The starting design is a nanobody (VHH) modelled against a helix-turn-helix domain-containing protein from the Terrabacteria group. None of the binders described here has been made or assayed; their structures and binding effects are all computed.

Target sequence: MADELEAAFGQVVRQLRESKGMSQEELSFACGRHRTYISLIERGKNSPSMRTLWMLADALGVRPDELVRVTVDRLGG

Starting nanobody: QVQLVESGGGLVQAGGSLRLSCAASGYTSSIYNMGWFRQAPGKEREGVAAMDKGGDAILYADSVKGRFTISRDKGKNTVYLQMDSLKPEDTATYYCAALESRGYGRAKIHWGQGTQVTVSS

In silico complex, binder last:
Amino acid sequence: MADELEAAFGQVVRQLRESKGMSQEELSFACGRHRTYISLIERGKNSPSMRTLWMLADALGVRPDELVRVTVDRLGG
Amino acid sequence: QVQLVESGGGLVQAGGSLRLSCAASGYTSSIYNMGWFRQAPGKEREGVAAMDKGGDAILYADSVKGRFTISRDKGKNTVYLQMDSLKPEDTATYYCAALESRGYGRAKIHWGQGTQVTVSS
């Protein structure tokens, strides 16, 4: 269950980033995290904190609730 | 409304040094992270070095660690990139980047026009 959550969230983050034409390095710059951390998130290797969720949402130009909602949809699908 | 002015690029021999600077002007109250990206012809733009508003480095490309140093005037919207031990592989257009953040969903990266760095062997 937890591994599926991190994987789904990471896929959503990657999809949004790619749709905006952003590299992982650009996303790391925008949210103030090391590029490795962004890579780990996208590969589902890290469990994001609330703070990380807010930082990613801001950087990706979406609301935090949208990230959660899309992640829930991916888990159910 | 945010303008980034880069300077310090040029032609240099391998092993030499250059110092880039970038000043943000305009509506700068919401500028947070600043840094440098570079793009060589035919390659994707890559991050080189970046620093948060508090002066902590948040990015160094592996290829530049130990050779490049980012710094920032405390409390100012000017960043510098000291480039030492330059290699031909560092040849690229260098872009200043500045993060504007006004809240959820409103972050935007501002880019400078770029300054050319050419390292001859």
């Amino acid at each position: 269950m937890a591994d599926e959550l991190e994987a789904a969230f990471g896929q959503v983050v990657r999809q949004l980033r790619e749709s905006k034409g952003m590299s992982q390095e650009e996303l790391s710059f925008a949210c103030g995290r090391h590029r490795t951390y962004i890579s780990l998130i996208e590969r589902g290797k890290n469990s994001p904190s609330m703070r990380t969720l807010w930082m990613l949402a801001d950087a990706l130009g979406v609301r935090p609730d949208e990230l959660v909602r899309v992640t829930v949809d991916r888990l159910g699908g | 409304q945010v303008q980034l002015v880069e300077s310090g690029g040029g032609l240099v021999q391998a092993g030499g040094s250059l110092r880039l600077s970038c000043a943000a002007s305009g509506y700068t109250s919401s500028i947070y992270n600043m840094g440098w990206f570079r793009q060589a012809p035919g390659k994707e733009r890559e991050g080189v070095a970046a620093m948060d508003k508090g002066g902590d480095a948040i990015l160094y490309a592996d290829s530049v660690k130990g050779r490049f140093t980012i710094s920032r005037d405390k409390g100012k919207n000017t960043v510098y990139l000291q480039m030492d031990s330059l290699k031909p592989e560092d040849t690229a257009t260098y872009y200043c980047a500045a993060l504007e953040s006004r809240g959820y969903g409103r972050a935007k990266i501002h880019w400078g026009q770029g300054t050319q760095v050419t390292v001859s062997s």

Numbering runs sequentially along each chain, without an antibody scheme. The nanobody covers two helical patches of the target. In the first, target F29 lies among binder N33 of CDR1, A50 of CDR2, framework F37, and A97, L99 and I109 of CDR3, while the framework also meets target E25 and E26. In the second, binder S101, G105 and A107 of CDR3 gather around target D58, and binder Y104 rests against target W54 and P64.

## Variant 1: CDR1 and CDR3 together

G35K/L99D/Y104L is predicted to impair binding. Beforehand, binder G35 grazes target F29, L99 covers target F29 and A30, and Y104 hydrogen-bonds to target W54. The variant cannot be placed reliably. Putting two charges beside a phenyl ring is a plausible cost, but so is losing the tyrosine, and the effects cannot be separated.

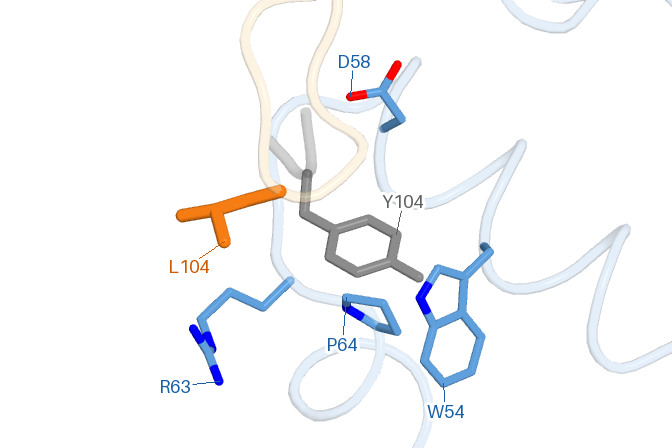
Y104L laid onto the earlier pose near target W54 and P64, with the old side chain gray, the new one orange and target residues blue. Throughout, dashed lines are the polar contacts of just the one model drawn; some don't hold up in repeat predictions, and the text doesn't count them.

## Variant 2: Leucine at 33

With N33L, predicted binding is much weaker. The CDR1 asparagine both touches target F29 and hydrogen-bonds to its backbone. Leucine is similar in size but has no side-chain donor, which may explain why no dependable pose emerges. The starting design stays.

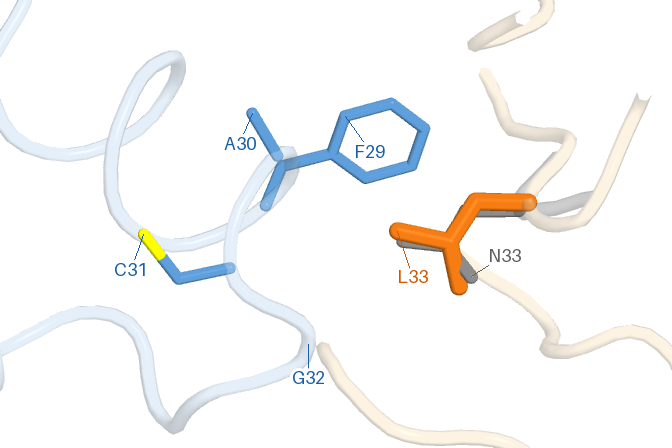
N33L beside target F29, A30, C31 and G32.

## Variant 3: Longer side chains at 33 and 50

N33R/A50M is expected to enhance affinity and becomes the best design so far. Binder R33 hydrogen-bonds to the backbone of target A30 as well as F29, a role suited to a guanidinium group with several donors. M50 keeps alanine's contact with target F29 and reaches target G32. Elsewhere, binder L59 gains contact with target H34, while binder F37 loses target E26. Either substitution, or both, may account for the gain.

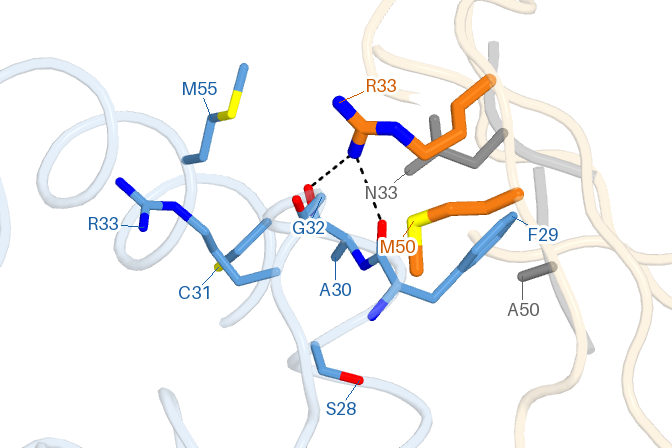
N33R/A50M with target F29, A30, G32 and their neighbours.

## Variant 4: Resizing 99 and 109

The modelled interface deteriorates sharply with L99Y/I109V. Both original CDR3 residues lie against target F29, with L99 also touching target A30 and I109 target E26. Tyrosine may crowd one side of the ring while valine leaves a gap on another, although the variant's placement is too uncertain to show this.

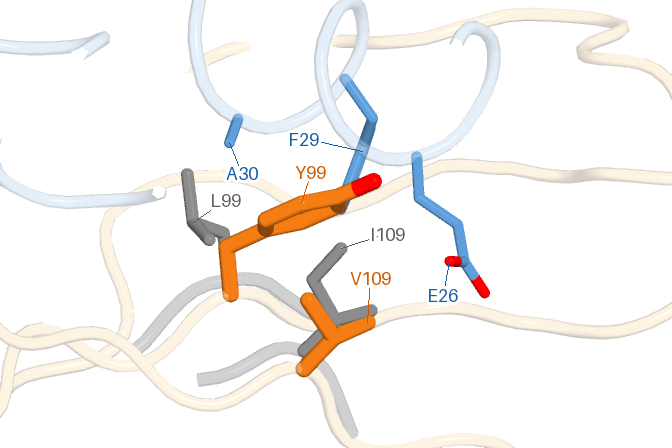
L99Y/I109V laid onto the earlier pose, near target E26, F29 and A30.

## Variant 5: Asparagine at 109

I109N is predicted to be highly damaging. Isoleucine fits against target E26 and F29, whereas asparagine only brushes them. This CDR3 site seems to need nonpolar bulk, which a small polar amide cannot supply.

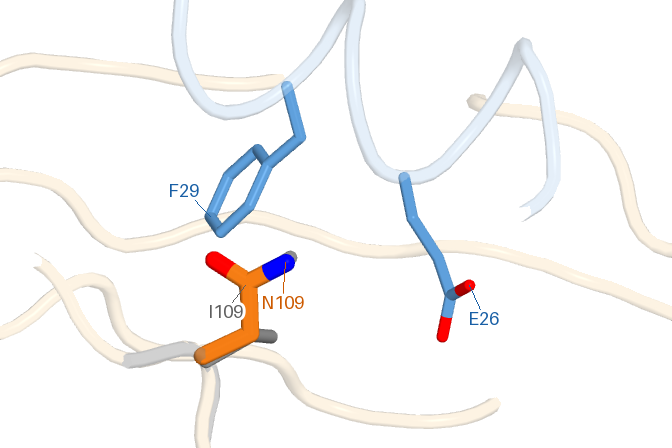
I109N next to target E26 and F29.

## Variant 6: Larger residues at 101 and 105

S101R/G105W leaves predicted binding about the same. In CDR3, R101 replaces serine's hydrogen bond to target D58 with a salt bridge. W105 retains glycine's backbone hydrogen bond to that aspartate and spreads its indole over target W54, A57, D58 and V62 to P64. Binder R106, however, loses its backbone hydrogen bond to target D58, which may offset the added contact. The pair is not adopted here.

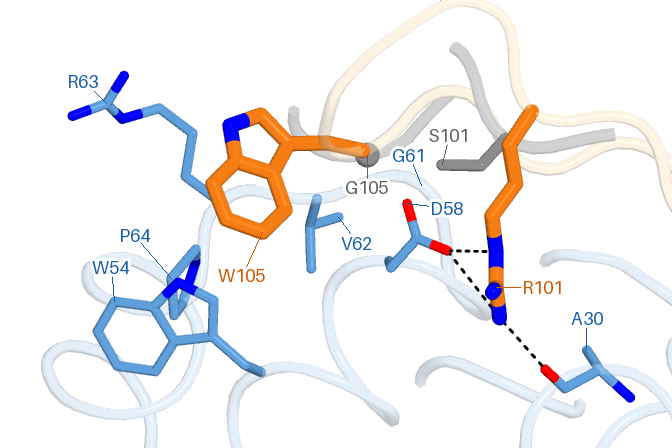
S101R/G105W with target W54, D58 and G61 to P64.

## Variant 7: Positions 101, 105 and 107

S101R/G105W/A107Q is predicted to be tolerated, without clear benefit. The salt bridge and indole contacts recur, and Q107 hydrogen-bonds to target D58, which alanine merely touches. The backbone bond from binder R106 is again missing. More partners for one carboxylate evidently need not mean higher predicted affinity.

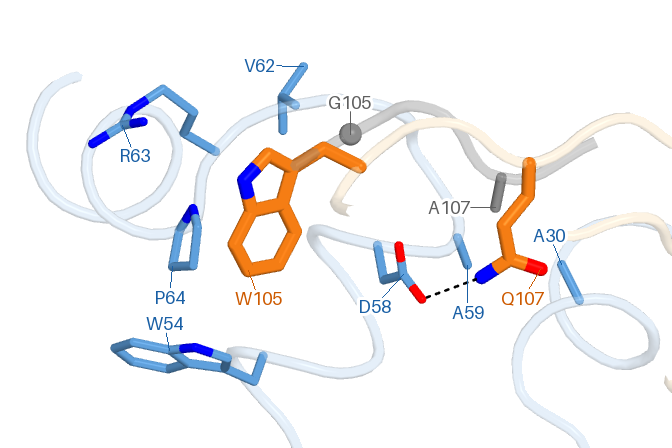
G105W and A107Q near target W54, D58, A59 and P64.

## Variant 8: Positions 52, 101 and 105

Expected affinity hardly changes with D52N/S101R/G105W. Neither aspartate nor asparagine at CDR2 position 52 engages the target consistently. R101 and W105 behave as in variant 6, while binder R106 loses its backbone bond to target D58 and binder A107 loses its packing there. Removing the charge at 52 appears to add nothing.

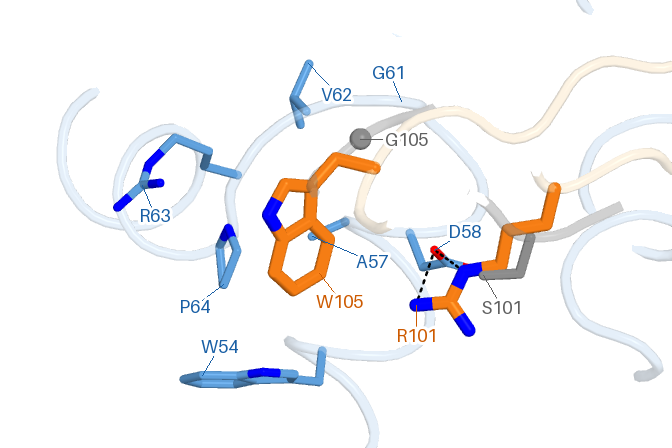
S101R and G105W beside target W54, A57, D58 and P64.

## Variant 9: Aromatics at 33, 101 and 105

R33Y/S101W/G105W is expected to reduce affinity greatly, and it yields no trustworthy pose. The substitutions remove the arginine that bonds to the backbone of target F29 and A30, along with the serine that bonds to target D58. Since G105W is tolerated in other combinations, suspicion falls on the other two rings.

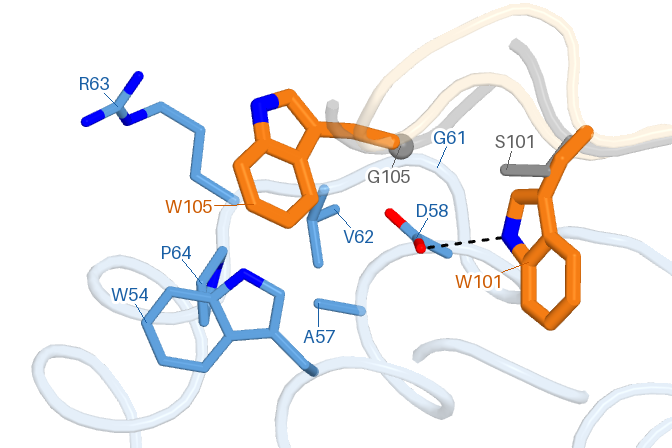
S101W and G105W with target W54, D58 and G61 to P64.

## Variant 10: Positions 105 and 107

G105W/A107Q is predicted to be roughly neutral. W105 lies across the target surface formed by W54, A57, D58 and G61 to P64, and Q107 adds a hydrogen bond to target D58. Once more binder R106 gives up its backbone bond, possibly cancelling the gains. Variant 3 remains the best design so far.

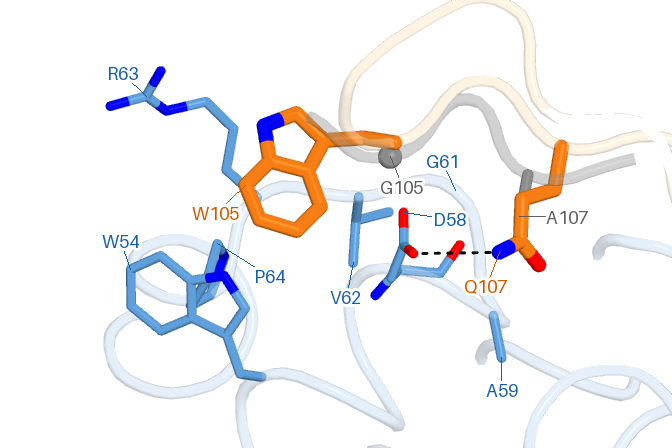
G105W/A107Q near target W54, D58, A59 and G61 to P64.

## Variant 11: Glutamine at 107

On its own, A107Q is predicted to impair binding severely. Alanine sits against target D58, but with glutamine the nanobody has no well-defined placement. Comparison with variant 10 suggests that W105 helps accommodate the longer side chain, perhaps by anchoring CDR3.

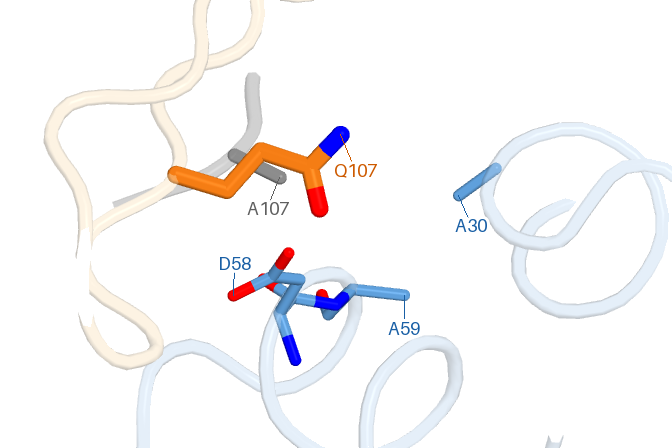
A107Q beside target A30, D58 and A59.

## Variant 12: Positions 59, 99 and 107

Predicted binding is far weaker for L59E/L99M/A107Y. Originally, binder L59 in CDR2 leans on target R33 and H34, L99 on target F29 and A30, and A107 on target D58. Glutamate might seem a match for the target's arginine, but no reliable pose supports that pairing. Lost leucine packing and crowding by tyrosine are both possible causes.

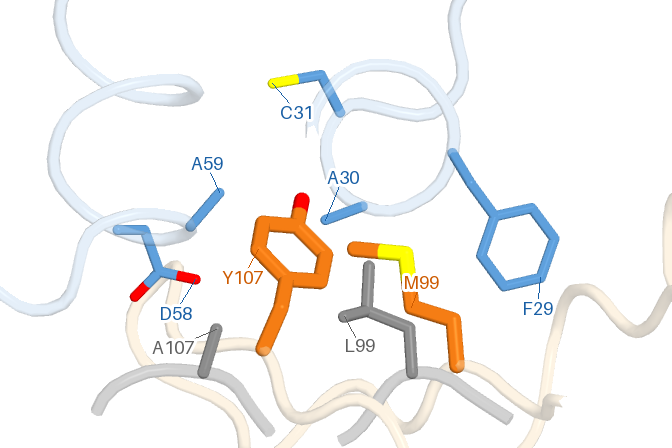
L99M and A107Y with target F29, A30, D58 and A59.

## Variant 13: Positions 32, 101 and 105

With Y32I/S101R/G105W the modelled interface improves, and all three substitutions are carried forward. R101 forms its salt bridge with target D58, and W105 covers target W54, A57, D58 and G61 to P64. Only Y32I distinguishes this sequence from variant 6, so it makes the difference in this setting. Yet neither residue at this CDR1 position holds a steady contact with the target; an indirect effect on loop shape is conceivable.

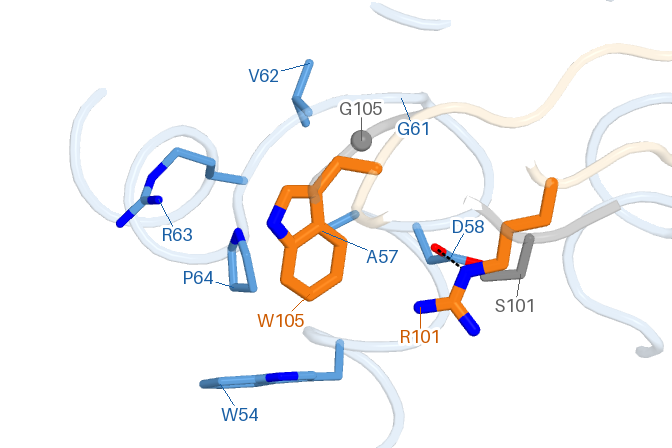
S101R and G105W near target W54, A57, D58 and G61 to P64.

## Variant 14: Tyrosine at 33

R33Y is predicted to be very damaging. The binder's arginine touches target F29 and G32 and hydrogen-bonds to the backbone of target F29 and A30, whereas the tyrosine variant cannot be positioned with confidence. A rigid ring with one hydroxyl probably cannot reproduce those bonds. This substitution may also explain much of variant 9.

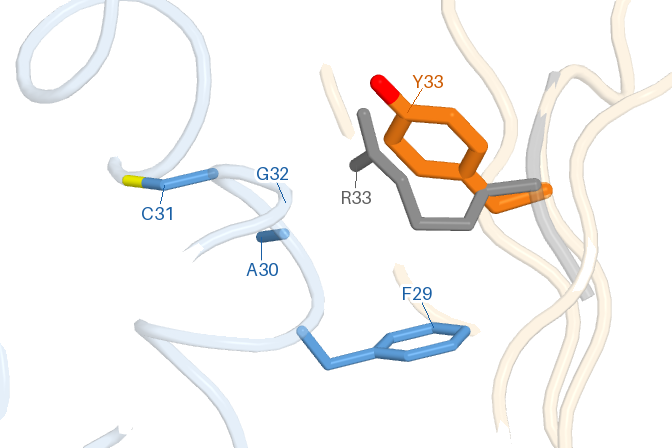
R33Y beside target F29, A30, C31 and G32.

## Variant 15: Positions 34, 107 and 109

M34L/A107G/I109L is expected to reduce affinity. Locally little changes: L34 in CDR1 still skims target F29, G107 grazes target D58 but no longer A59, and L109 still meets target E26 and F29. The larger losses lie elsewhere, as binder L99 stops packing against target F29, and W105 against target A57 and D58. Together these modest substitutions seem to shift how CDR3 sits.

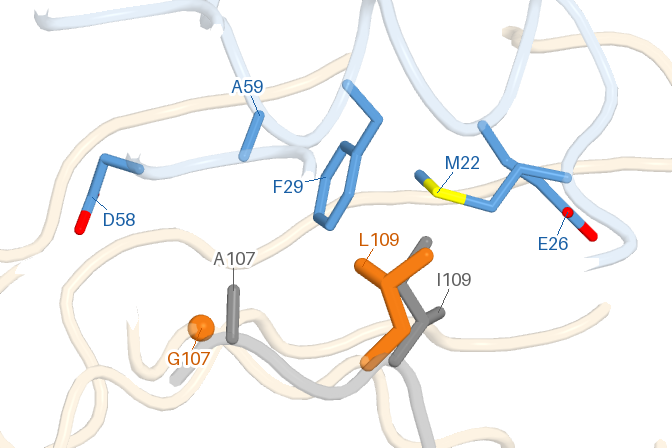
A107G and I109L with target E26, F29, D58 and A59.

## Variant 16: Positions 33, 105 and 109

R33H/W105K/I109M makes predicted binding much weaker and leaves the pose unresolved. Histidine lacks arginine's reach toward the backbone of target F29 and A30, lysine lacks the flat face that covers target W54 and P64, and methionine is more flexible than the isoleucine beside target F29. Any of these could contribute.

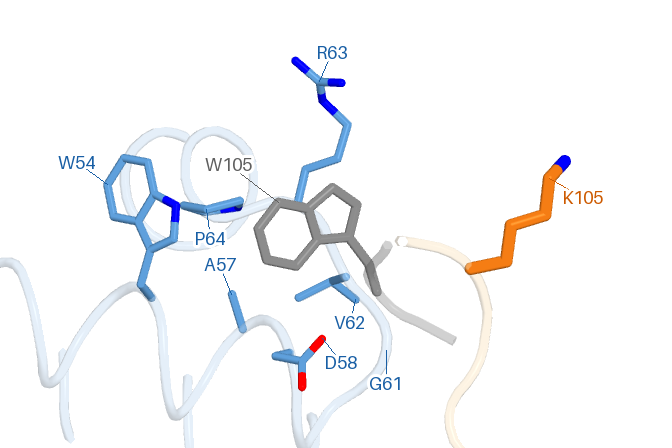
W105K laid onto the earlier pose, near target W54, D58 and P64.

## Variant 17: Glutamine at 107 in a different setting

Added to variant 13, A107Q is predicted to improve binding, giving a new best design so far. Alanine here makes only glancing contact with target D58 and A59; glutamine lies against that aspartate and hydrogen-bonds to it. The contrast with variants 7, 10 and 11 suggests that the amide helps only when the surrounding loops position it suitably. Variant 7 differs from this one only in lacking Y32I.

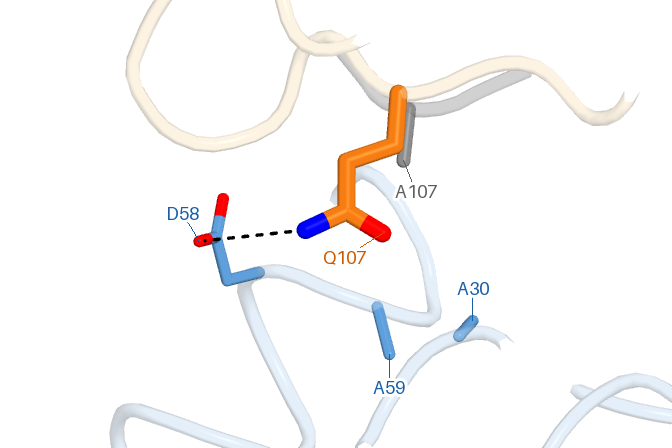
A107Q with target A30, D58 and A59.

## Variant 18: Leucine at 101

The modelled interface deteriorates with R101L. The salt bridge to target D58 disappears, and leucine finds no lasting contact in its place. A close approach of like charges, binder E46 and target E25, also vanishes, but apparently does not compensate. Serine and arginine can both make polar contact with the aspartate, which leucine cannot.

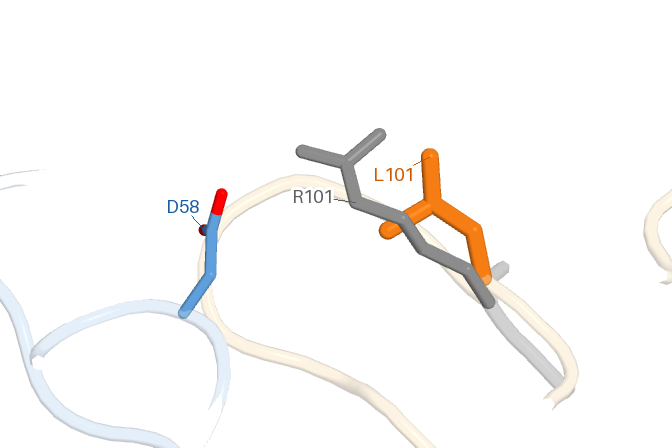
R101L beside target D58.

## The final design

Variant 17 is the best overall, with far stronger predicted binding than the start and a confidently modelled interface. It carries Y32I/N33R/A50M/S101R/G105W/A107Q.

Final sequence: QVQLVESGGGLVQAGGSLRLSCAASGYTSSIIRMGWFRQAPGKEREGVAMMDKGGDAILYADSVKGRFTISRDKGKNTVYLQMDSLKPEDTATYYCAALERRGYWRQKIHWGQGTQVTVSS

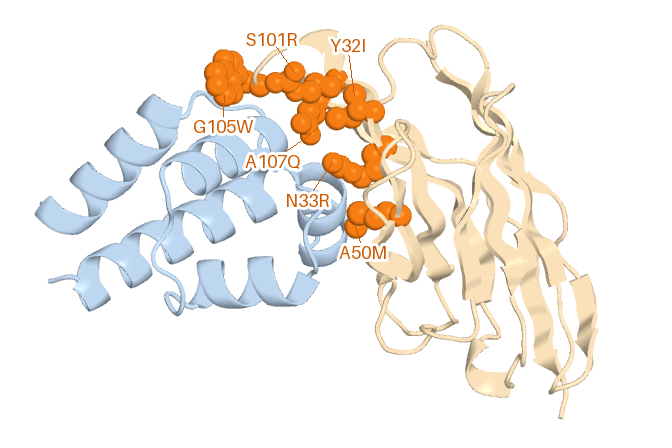
The whole final complex, with the target pale blue, the binder pale orange and side chains that differ from the start as orange spheres.

## What this target wants from a binder

The predictions favor a largely nonpolar enclosure for target F29, built from binder F37, M50, A97, L99 and I109, with framework F37, G47 and W111 meeting target E25 and E26 alongside. At its edge, binder position 33 needs a hydrogen-bond donor that fits the target backbone, and arginine, introduced together with M50, serves best among those tried.

At the second patch, the predictions favor R101 and Q107 as polar partners for target D58, and the broad ring of W105 over target W54 and G61 to P64. This set gives a predicted gain only in designs that also carry I32, although that residue has no steady contact of its own.

The models argue against leucine or tyrosine at binder position 33, asparagine at 109, leucine at 101, and glutamine at 107 without W105. Replacing L99 or adding charges at 35 and 99 also looks risky, though that evidence comes only from combined substitutions.